Tuning a minibinder against a bacterial iron-sulfur protein

The target was a bacterial (2Fe-2S)-binding protein, or possibly one domain of it. The site spanned a short helix, neighboring strands and several loops, offering both nonpolar side chains and exposed backbone.

Target sequence: MAKEKTWVATVAEIPPGRLHYVDIDGLPIALANVAGTIYAFGDSCRHEGGPLSAGVLIEDTVTCPWHGWTYSVRTGKAIVPPIGIRIPVYEVSVEEEDVFVVVDWPDG

Starting binder, 86 residues: MKTLKEKLDYIYDKYKDNYDKMFDELFKLEKEYPFKYEGFDLKRYIKPMKALAEMFKDNPEYTKERAPIWFKNMVEVVAELEEELQ

Modelled complex:
């Protein structure tokens, strides 16, 4: 796996309690600021691909606005419904005012 | 005695045309019956639905289409958990 660290936003662009969308080379990613900690996860809801970044962030969970599926932003686990599925989560690095996401690209 | 699922369904059916009142009743129910089981907390379902309804308050047709689905997912989880407690 080839790890690539990509600048995605400034910290100011993602205030606490907010969601932020980025596209990293065709990979739709959502960022969530939970009380000053920024998490990154796949933006596509596992149900029908709804945009998680267009939904709501309540504490450390994100809820898709299409059908209300809810995931932990820390682990990616589906909480509603609790059916043993996950969305991908990505490592976030914050350097001063800059937010980076690390993506593990398949390399063959 | 009615189940939590039956109480939730009653509130939804009665107040689905008035979301502010519906959420008031849902939170009142949660305080009276703070149903918690294996990491489940009824507020975990009510708060996101209220936030979604508020987010789309200027697009009521979106909420009309989607809120029944949001509610159904909550009620189905509650029903499954109540059966496990029996």
């Amino acid at each position: 796996m080839a790890k690539e660290k990509t600048w995605v936003a400034t910290v100011a662009e993602i205030p606490p309690g907010r969601l932020h969308y980025v596209d990293i080379d065709g990979l739709p990613i959502a960022l969530a600021n939970v009380a000053g900690t920024i998490y990154a996860f796949g933006d596509s809801c596992r149900h029908e691909g709804g945009p998680l970044s267009a939904g709501v962030l309540i504490e450390d969970t994100v809820t898709c606005p299409w059908h209300g599926w809810t995931y932990s932003v820390r682990t990616g686990k589906a909480i509603v419904p609790p059916i043993g599925i996950r969305i991908p989560v990505y490592e976030v690095s914050v350097e001063e005012e800059d937010v980076f996401v690390v993506v593990d690209w398949p390399d063959g | 005695m009615k189940t939590l699922k039956e109480k939730l369904d009653y509130i939804y059916d009665k107040y689905k045309d008035n979301y502010d009142k519906m959420f008031d009743e849902l939170f009142k129910l949660e305080k009276e019956y703070p149903f918690k089981y294996e990491g489940f907390d009824l507020k975990r379902y009510i708060k996101p639905m209220k936030a979604l309804a508020e987010m789309f308050k200027d697009n009521p047709e979106y909420t009309k289409e989607r809120a029944p689905i949001w509610f159904k997912n909550m009620v189905e989880v509650v029903a499954e958990l109540e059966e496990e407690l029996q």

All structures and binding outcomes here were computed, not measured. The binder's third helix lay along target Gly55, Val56, Ile58, Thr63 and Val80, while its fourth met the loop containing Pro65, Trp66 and His67. Each step altered the incumbent, meaning the best design so far, and all substitutions were in the binder.

The first step, W70V, replaced a tryptophan that hydrogen-bonded to the backbone of target Pro65 and rested against His67. The variant was predicted to associate less readily than the incumbent. No reliable pose emerged. Valine cannot make that bond, which may have mattered in this particular design.

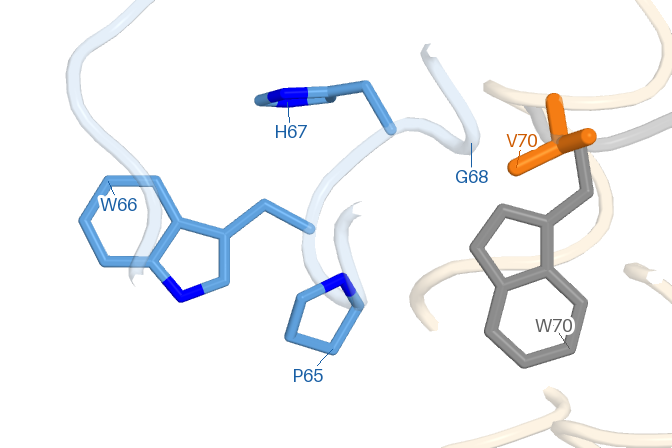
W70V beside target Pro65 and His67, with the old side chain gray, the new one orange and target residues blue. In every panel, a dashed line is a polar contact in that particular model; the text counts only contacts that most of the models share.

L52A shortened a leucine nestled against target Gly55, Val56 and Pro65. The substitution reduced predicted affinity. The binder's placement became uncertain, plausibly because alanine was too small to cover this nonpolar patch.

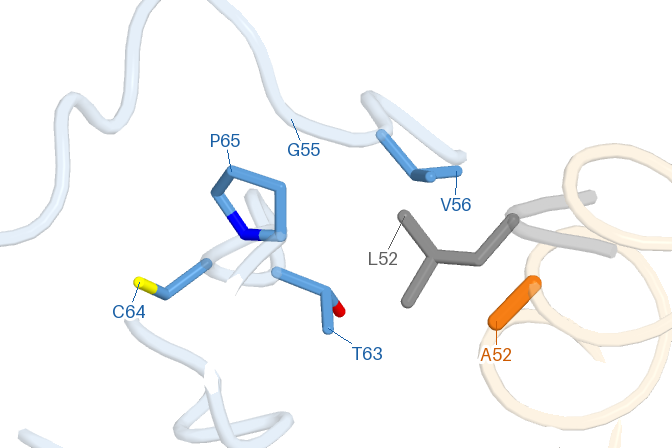
L52A with target Gly55, Val56 and Pro65.

M55T changed a methionine lying over target Gly55 and Val56. Contact with the target was expected to weaken. There was no dependable pose to inspect, but threonine is short and a poor helix former, and may have lacked the reach.

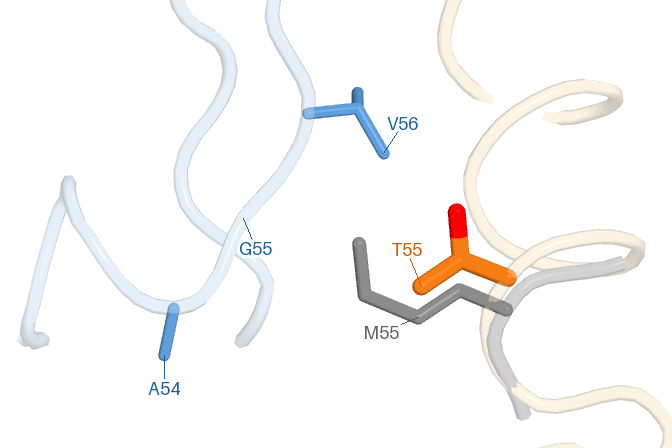
M55T with target Ala54, Gly55 and Val56.

F56T removed a ring that touched target Pro65. The computed verdict was essentially no change. Threonine made no lasting contact, and nearby packing shifted, with binder Leu52 trading target Gly55 for Thr63. The ring seemed dispensable, but the starting design stayed.

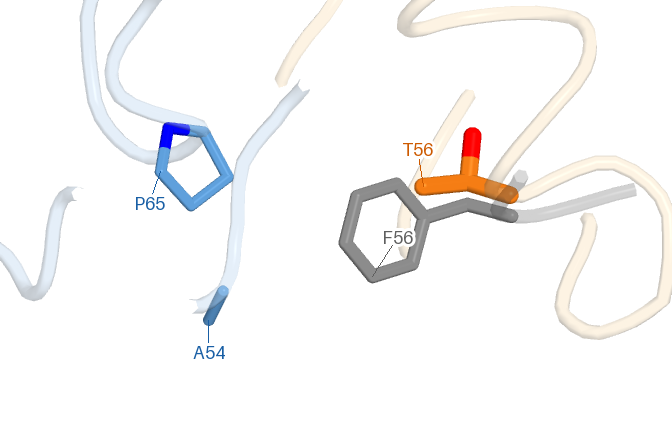
F56T with target Ala54 and Pro65.

L52E put a charge in place of the leucine on target Gly55, Val56 and Pro65. It probably impaired binding, by the prediction. The complex could not be modelled with confidence; burying a carboxylate against nonpolar groups would likely be costly.

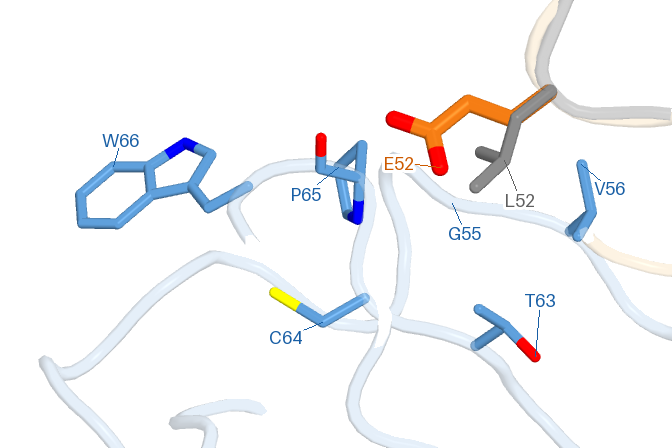
L52E laid onto the earlier design's pose, near target Val56, Thr63 and Pro65.

K47N and R66F came together. Binder Lys47 had leaned on target Ile58, while binder Arg66 had packed against target Trp66 and hydrogen-bonded to its backbone. The variant was predicted to associate less readily. Its pose was unresolved, and either loss of a long, positive side chain could have been responsible.

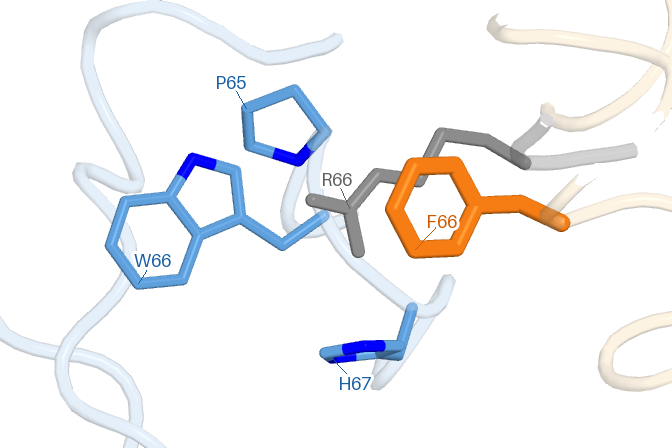
R66F with target Pro65, Trp66 and His67.

L52F and R66A changed the leucine on the target's Val56 patch and the arginine on its Trp66. The pair lowered predicted affinity. Without a trustworthy pose, crowding by phenylalanine could not be told apart from loss of the arginine's contacts.

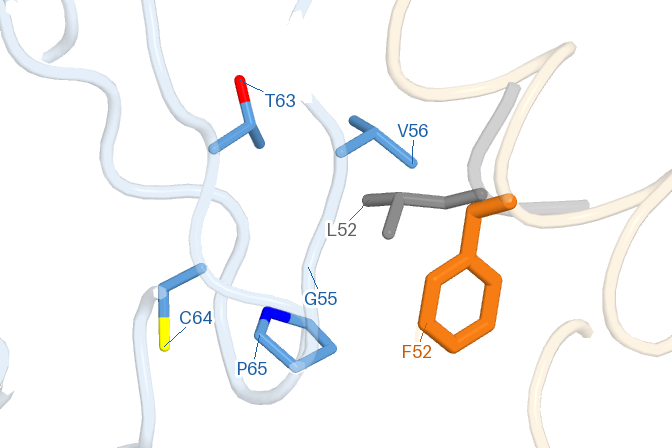
L52F laid onto the earlier design's pose, near target Gly55, Val56 and Pro65.

M55K revisited the methionine over target Gly55 and Val56. Binding was expected to strengthen, and this variant became the incumbent. Lysine still touched Val56 and added hydrogen bonds to the backbone of target Ala54 and Gly55. Carbonyls at the end of a helix often lack partners, and a long side chain with a positive tip probably suited them.

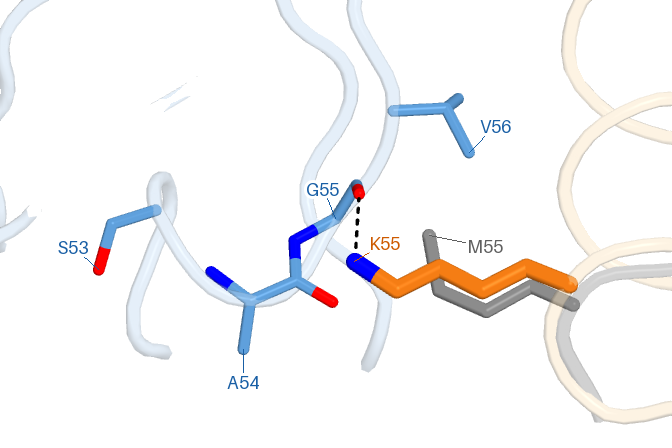
M55K with target Ala54, Gly55 and Val56.

P48R and K55E replaced a proline resting on target Thr63 and the lysine bonded to target Ala54 and Gly55. The computed verdict was impairment. Arginine reached target Ile58, Thr63 and Thr70 and hydrogen-bonded to Thr61, while binder Arg44 gained a salt bridge to target Glu59. Glutamate kept Val56 but, unable to donate hydrogen bonds, lost the backbone links. That loss, or bulk at position 48, may have outweighed the new contacts.

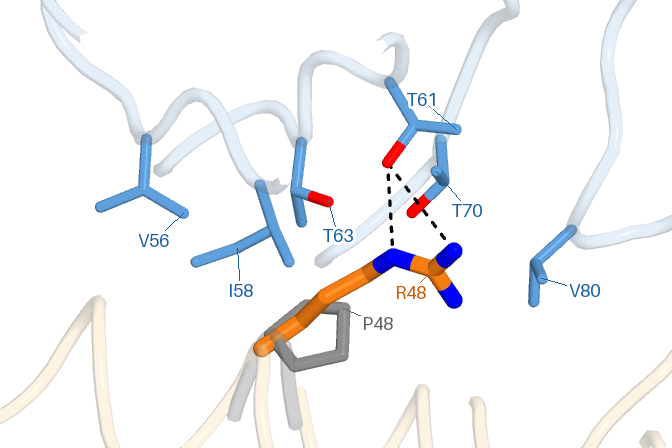
P48R with target Ile58, Thr61, Thr63 and Thr70.

Y62L and R66K altered two residues that hydrogen-bonded to the target's backbone, at Pro65 and Trp66 respectively. In the model, they probably impaired binding. Leucine had no stable contact, and lysine only packed on Trp66. Both bonds were gone, though neither substitution could be blamed alone.

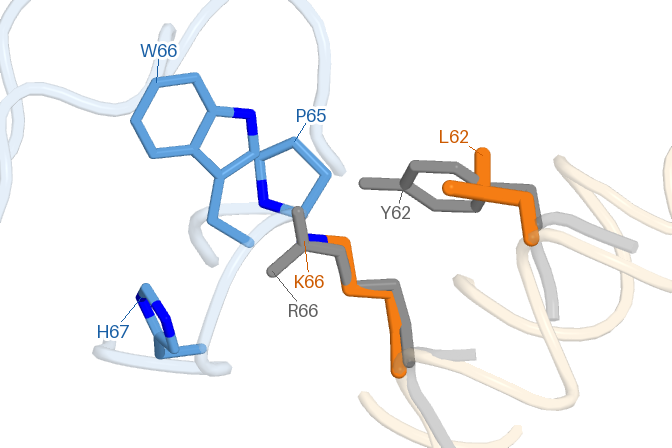
Y62L and R66K with target Pro65, Trp66 and His67.

L52F was next paired with I69T, changing the leucine on target Gly55, Val56 and Pro65 and an isoleucine on target His67. This variant was predicted to associate far less readily. No convincing pose was found. Both designs with Phe52 had now fared poorly, suggesting an awkward fit for the ring, but each carried a second substitution.

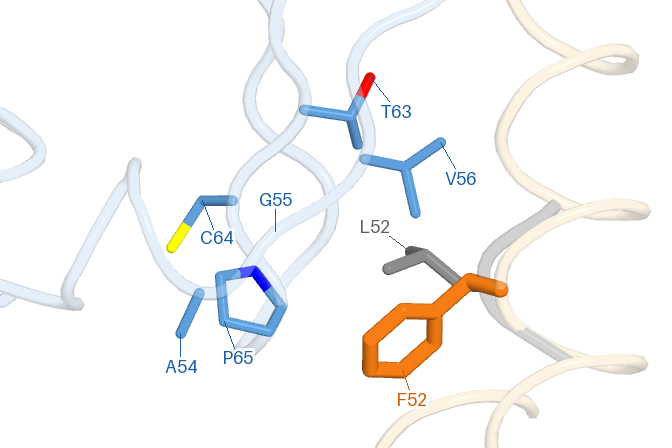
L52F with target Gly55, Val56, Thr63 and Pro65.

Y45Q replaced a tyrosine lying against target Val80. The substitution was about neutral for predicted affinity and was not kept. Glutamine retained Val80 and hydrogen-bonded to target Thr70, while binder Arg44 left target Ile79 and formed a salt bridge with Asp60. The polar gains may simply have offset lost packing.

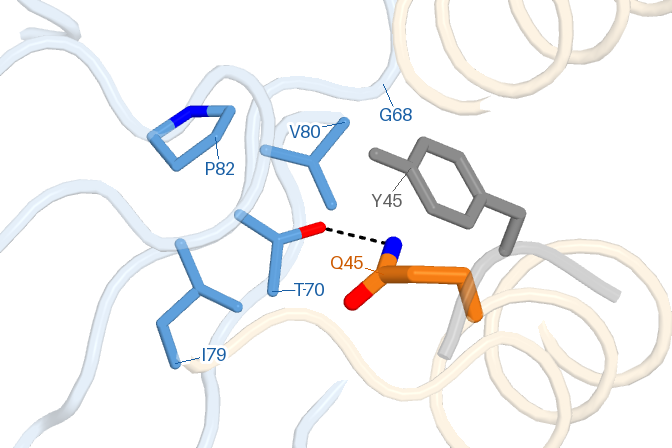
Y45Q with target Thr70, Ile79 and Val80.

P48R and Y62Q changed the proline on target Thr63 and the tyrosine bonded to target Pro65. Binding was expected to weaken greatly. The binder could not be placed reliably. Bulk at position 48 and shorter reach at 62 were both plausible causes.

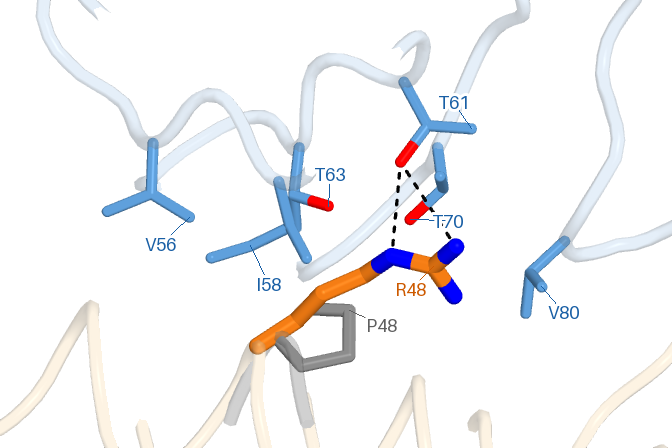
P48R with target Val56, Ile58 and Thr63.

R66K and I69V conservatively replaced the residues on target Trp66 and His67. The computed verdict was little change, so the incumbent stayed. Both kept their packing, although the backbone bond to Trp66 disappeared. That bond seemed expendable, shifting suspicion for the earlier Y62L and R66K result toward the missing tyrosine.

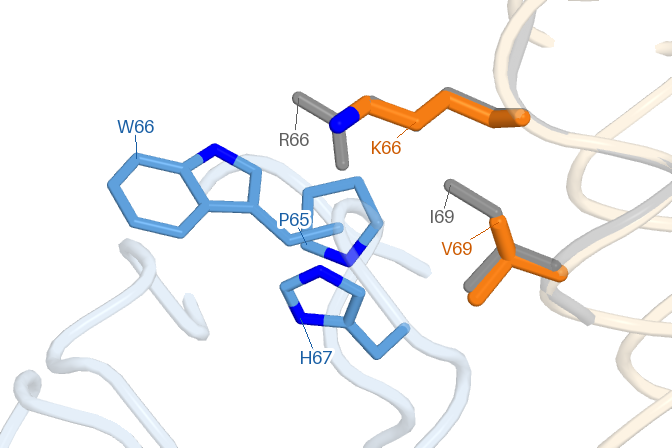
R66K and I69V with target Trp66 and His67.

W70V was then applied to the Lys55 incumbent, where the tryptophan still bonded to target Pro65 and touched His67. It probably made little difference to predicted binding, and was not adopted. Valine packed on target His67 and Gly68, while binder residues 62, 66 and 70 all lost their backbone bonds. The contacts did not explain this tolerance. Perhaps Lys55 supplied anchoring that the starting design lacked.

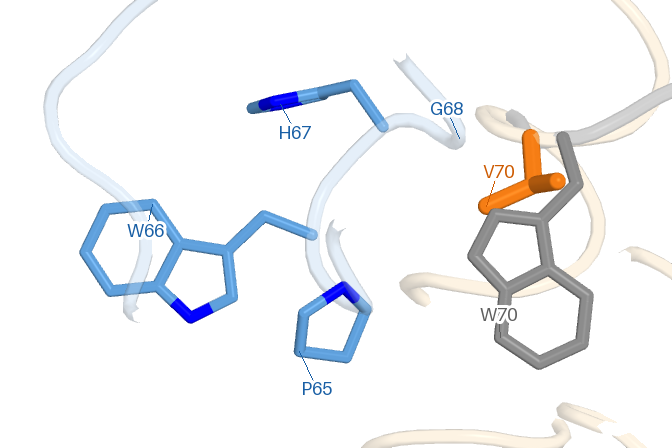
W70V with target Pro65, His67 and Gly68.

P48A and A67V replaced the proline on target Thr63 and an alanine with no consistent target contact. The variant was predicted to associate far more readily and became the incumbent. Ala48 kept Thr63, and Val67 still had no steady partner. Binder Phe40 gained target Val80, Arg44 moved from target Ile79 to Ile58 and Thr61, and Lys55 let go of target Val56. Alanine may have regularized the third helix, or valine may have improved the binder's own packing; the two were never tested apart.

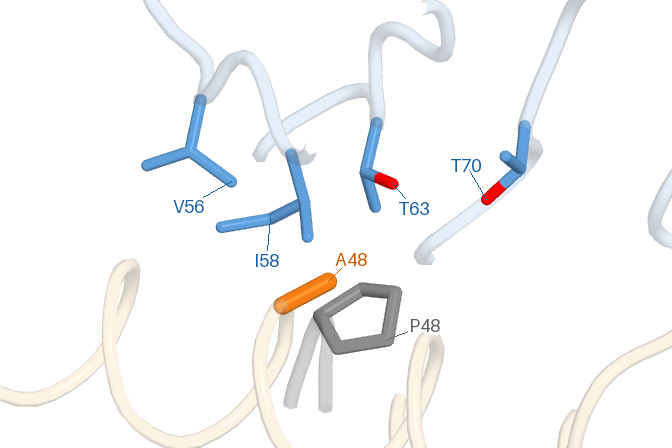
P48A with target Val56, Ile58 and Thr63.

A48F enlarged the alanine facing target Thr63. The substitution sharply reduced predicted affinity. The ring touched target Ile58, Thr61, Thr63 and Thr70, but binder Lys47 lost target Ile58. As with arginine, more contacts accompanied a poorer result, suggesting that bulk here kept the helix from seating closely.

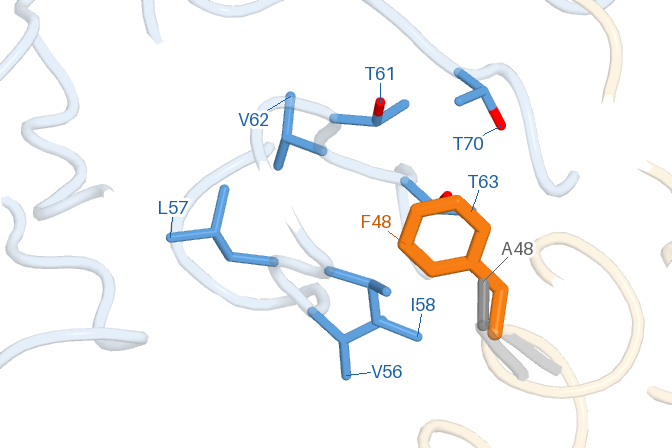
A48F with target Ile58, Thr61, Thr63 and Thr70.

L52M exchanged the leucine on target Gly55, Val56 and Pro65 for methionine. Binding was expected to persist about unchanged, and leucine stayed. Methionine kept Val56 and Pro65 and swapped Gly55 for Thr63, apparently filling the patch equally well with its similar size and nonpolar character.

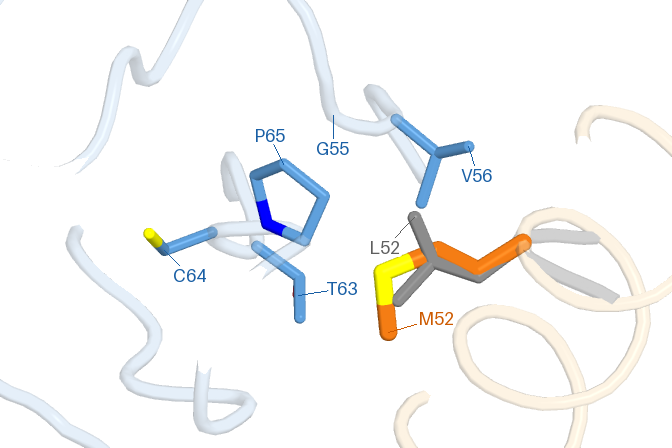
L52M with target Val56, Thr63 and Pro65.

The best design overall carried M55K, P48A and A67V. It was predicted to bind far better than the start, with a confidently modelled interface.

Final binder: MKTLKEKLDYIYDKYKDNYDKMFDELFKLEKEYPFKYEGFDLKRYIKAMKALAEKFKDNPEYTKERVPIWFKNMVEVVAELEEELQ

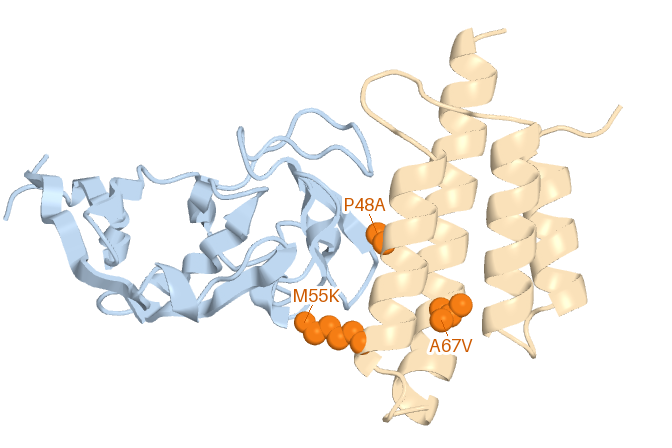
The whole final complex, with the target pale blue, the binder pale orange and side chains differing from the start as orange spheres.

For this target, the predictions favored a closely seated third helix. Binder position 52 did best with leucine or methionine against target Val56 and Pro65, and position 55 with lysine reaching the backbone of target Ala54 and Gly55. Position 48, facing target Thr63, suited a small residue, with alanine succeeding alongside Val67. Binder Phe40 and Tyr45 covered target Val80, while Arg44 and Lys47 lay on target Ile58.

On the fourth helix, binder Tyr62, Arg66, Trp70 and Asn73 hydrogen-bonded to the backbone from target Pro65 to His67. Tyr62 looked worth keeping, although it was never changed alone, and the need for Trp70 depended on the surrounding design. Positions 45 and 56 tolerated smaller polar residues, and 66 and 69 accepted conservative changes. The predictions argued against bulk at 48, alanine or glutamate at 52, and threonine at 55, and more tentatively against phenylalanine at 52 and glutamate at 55.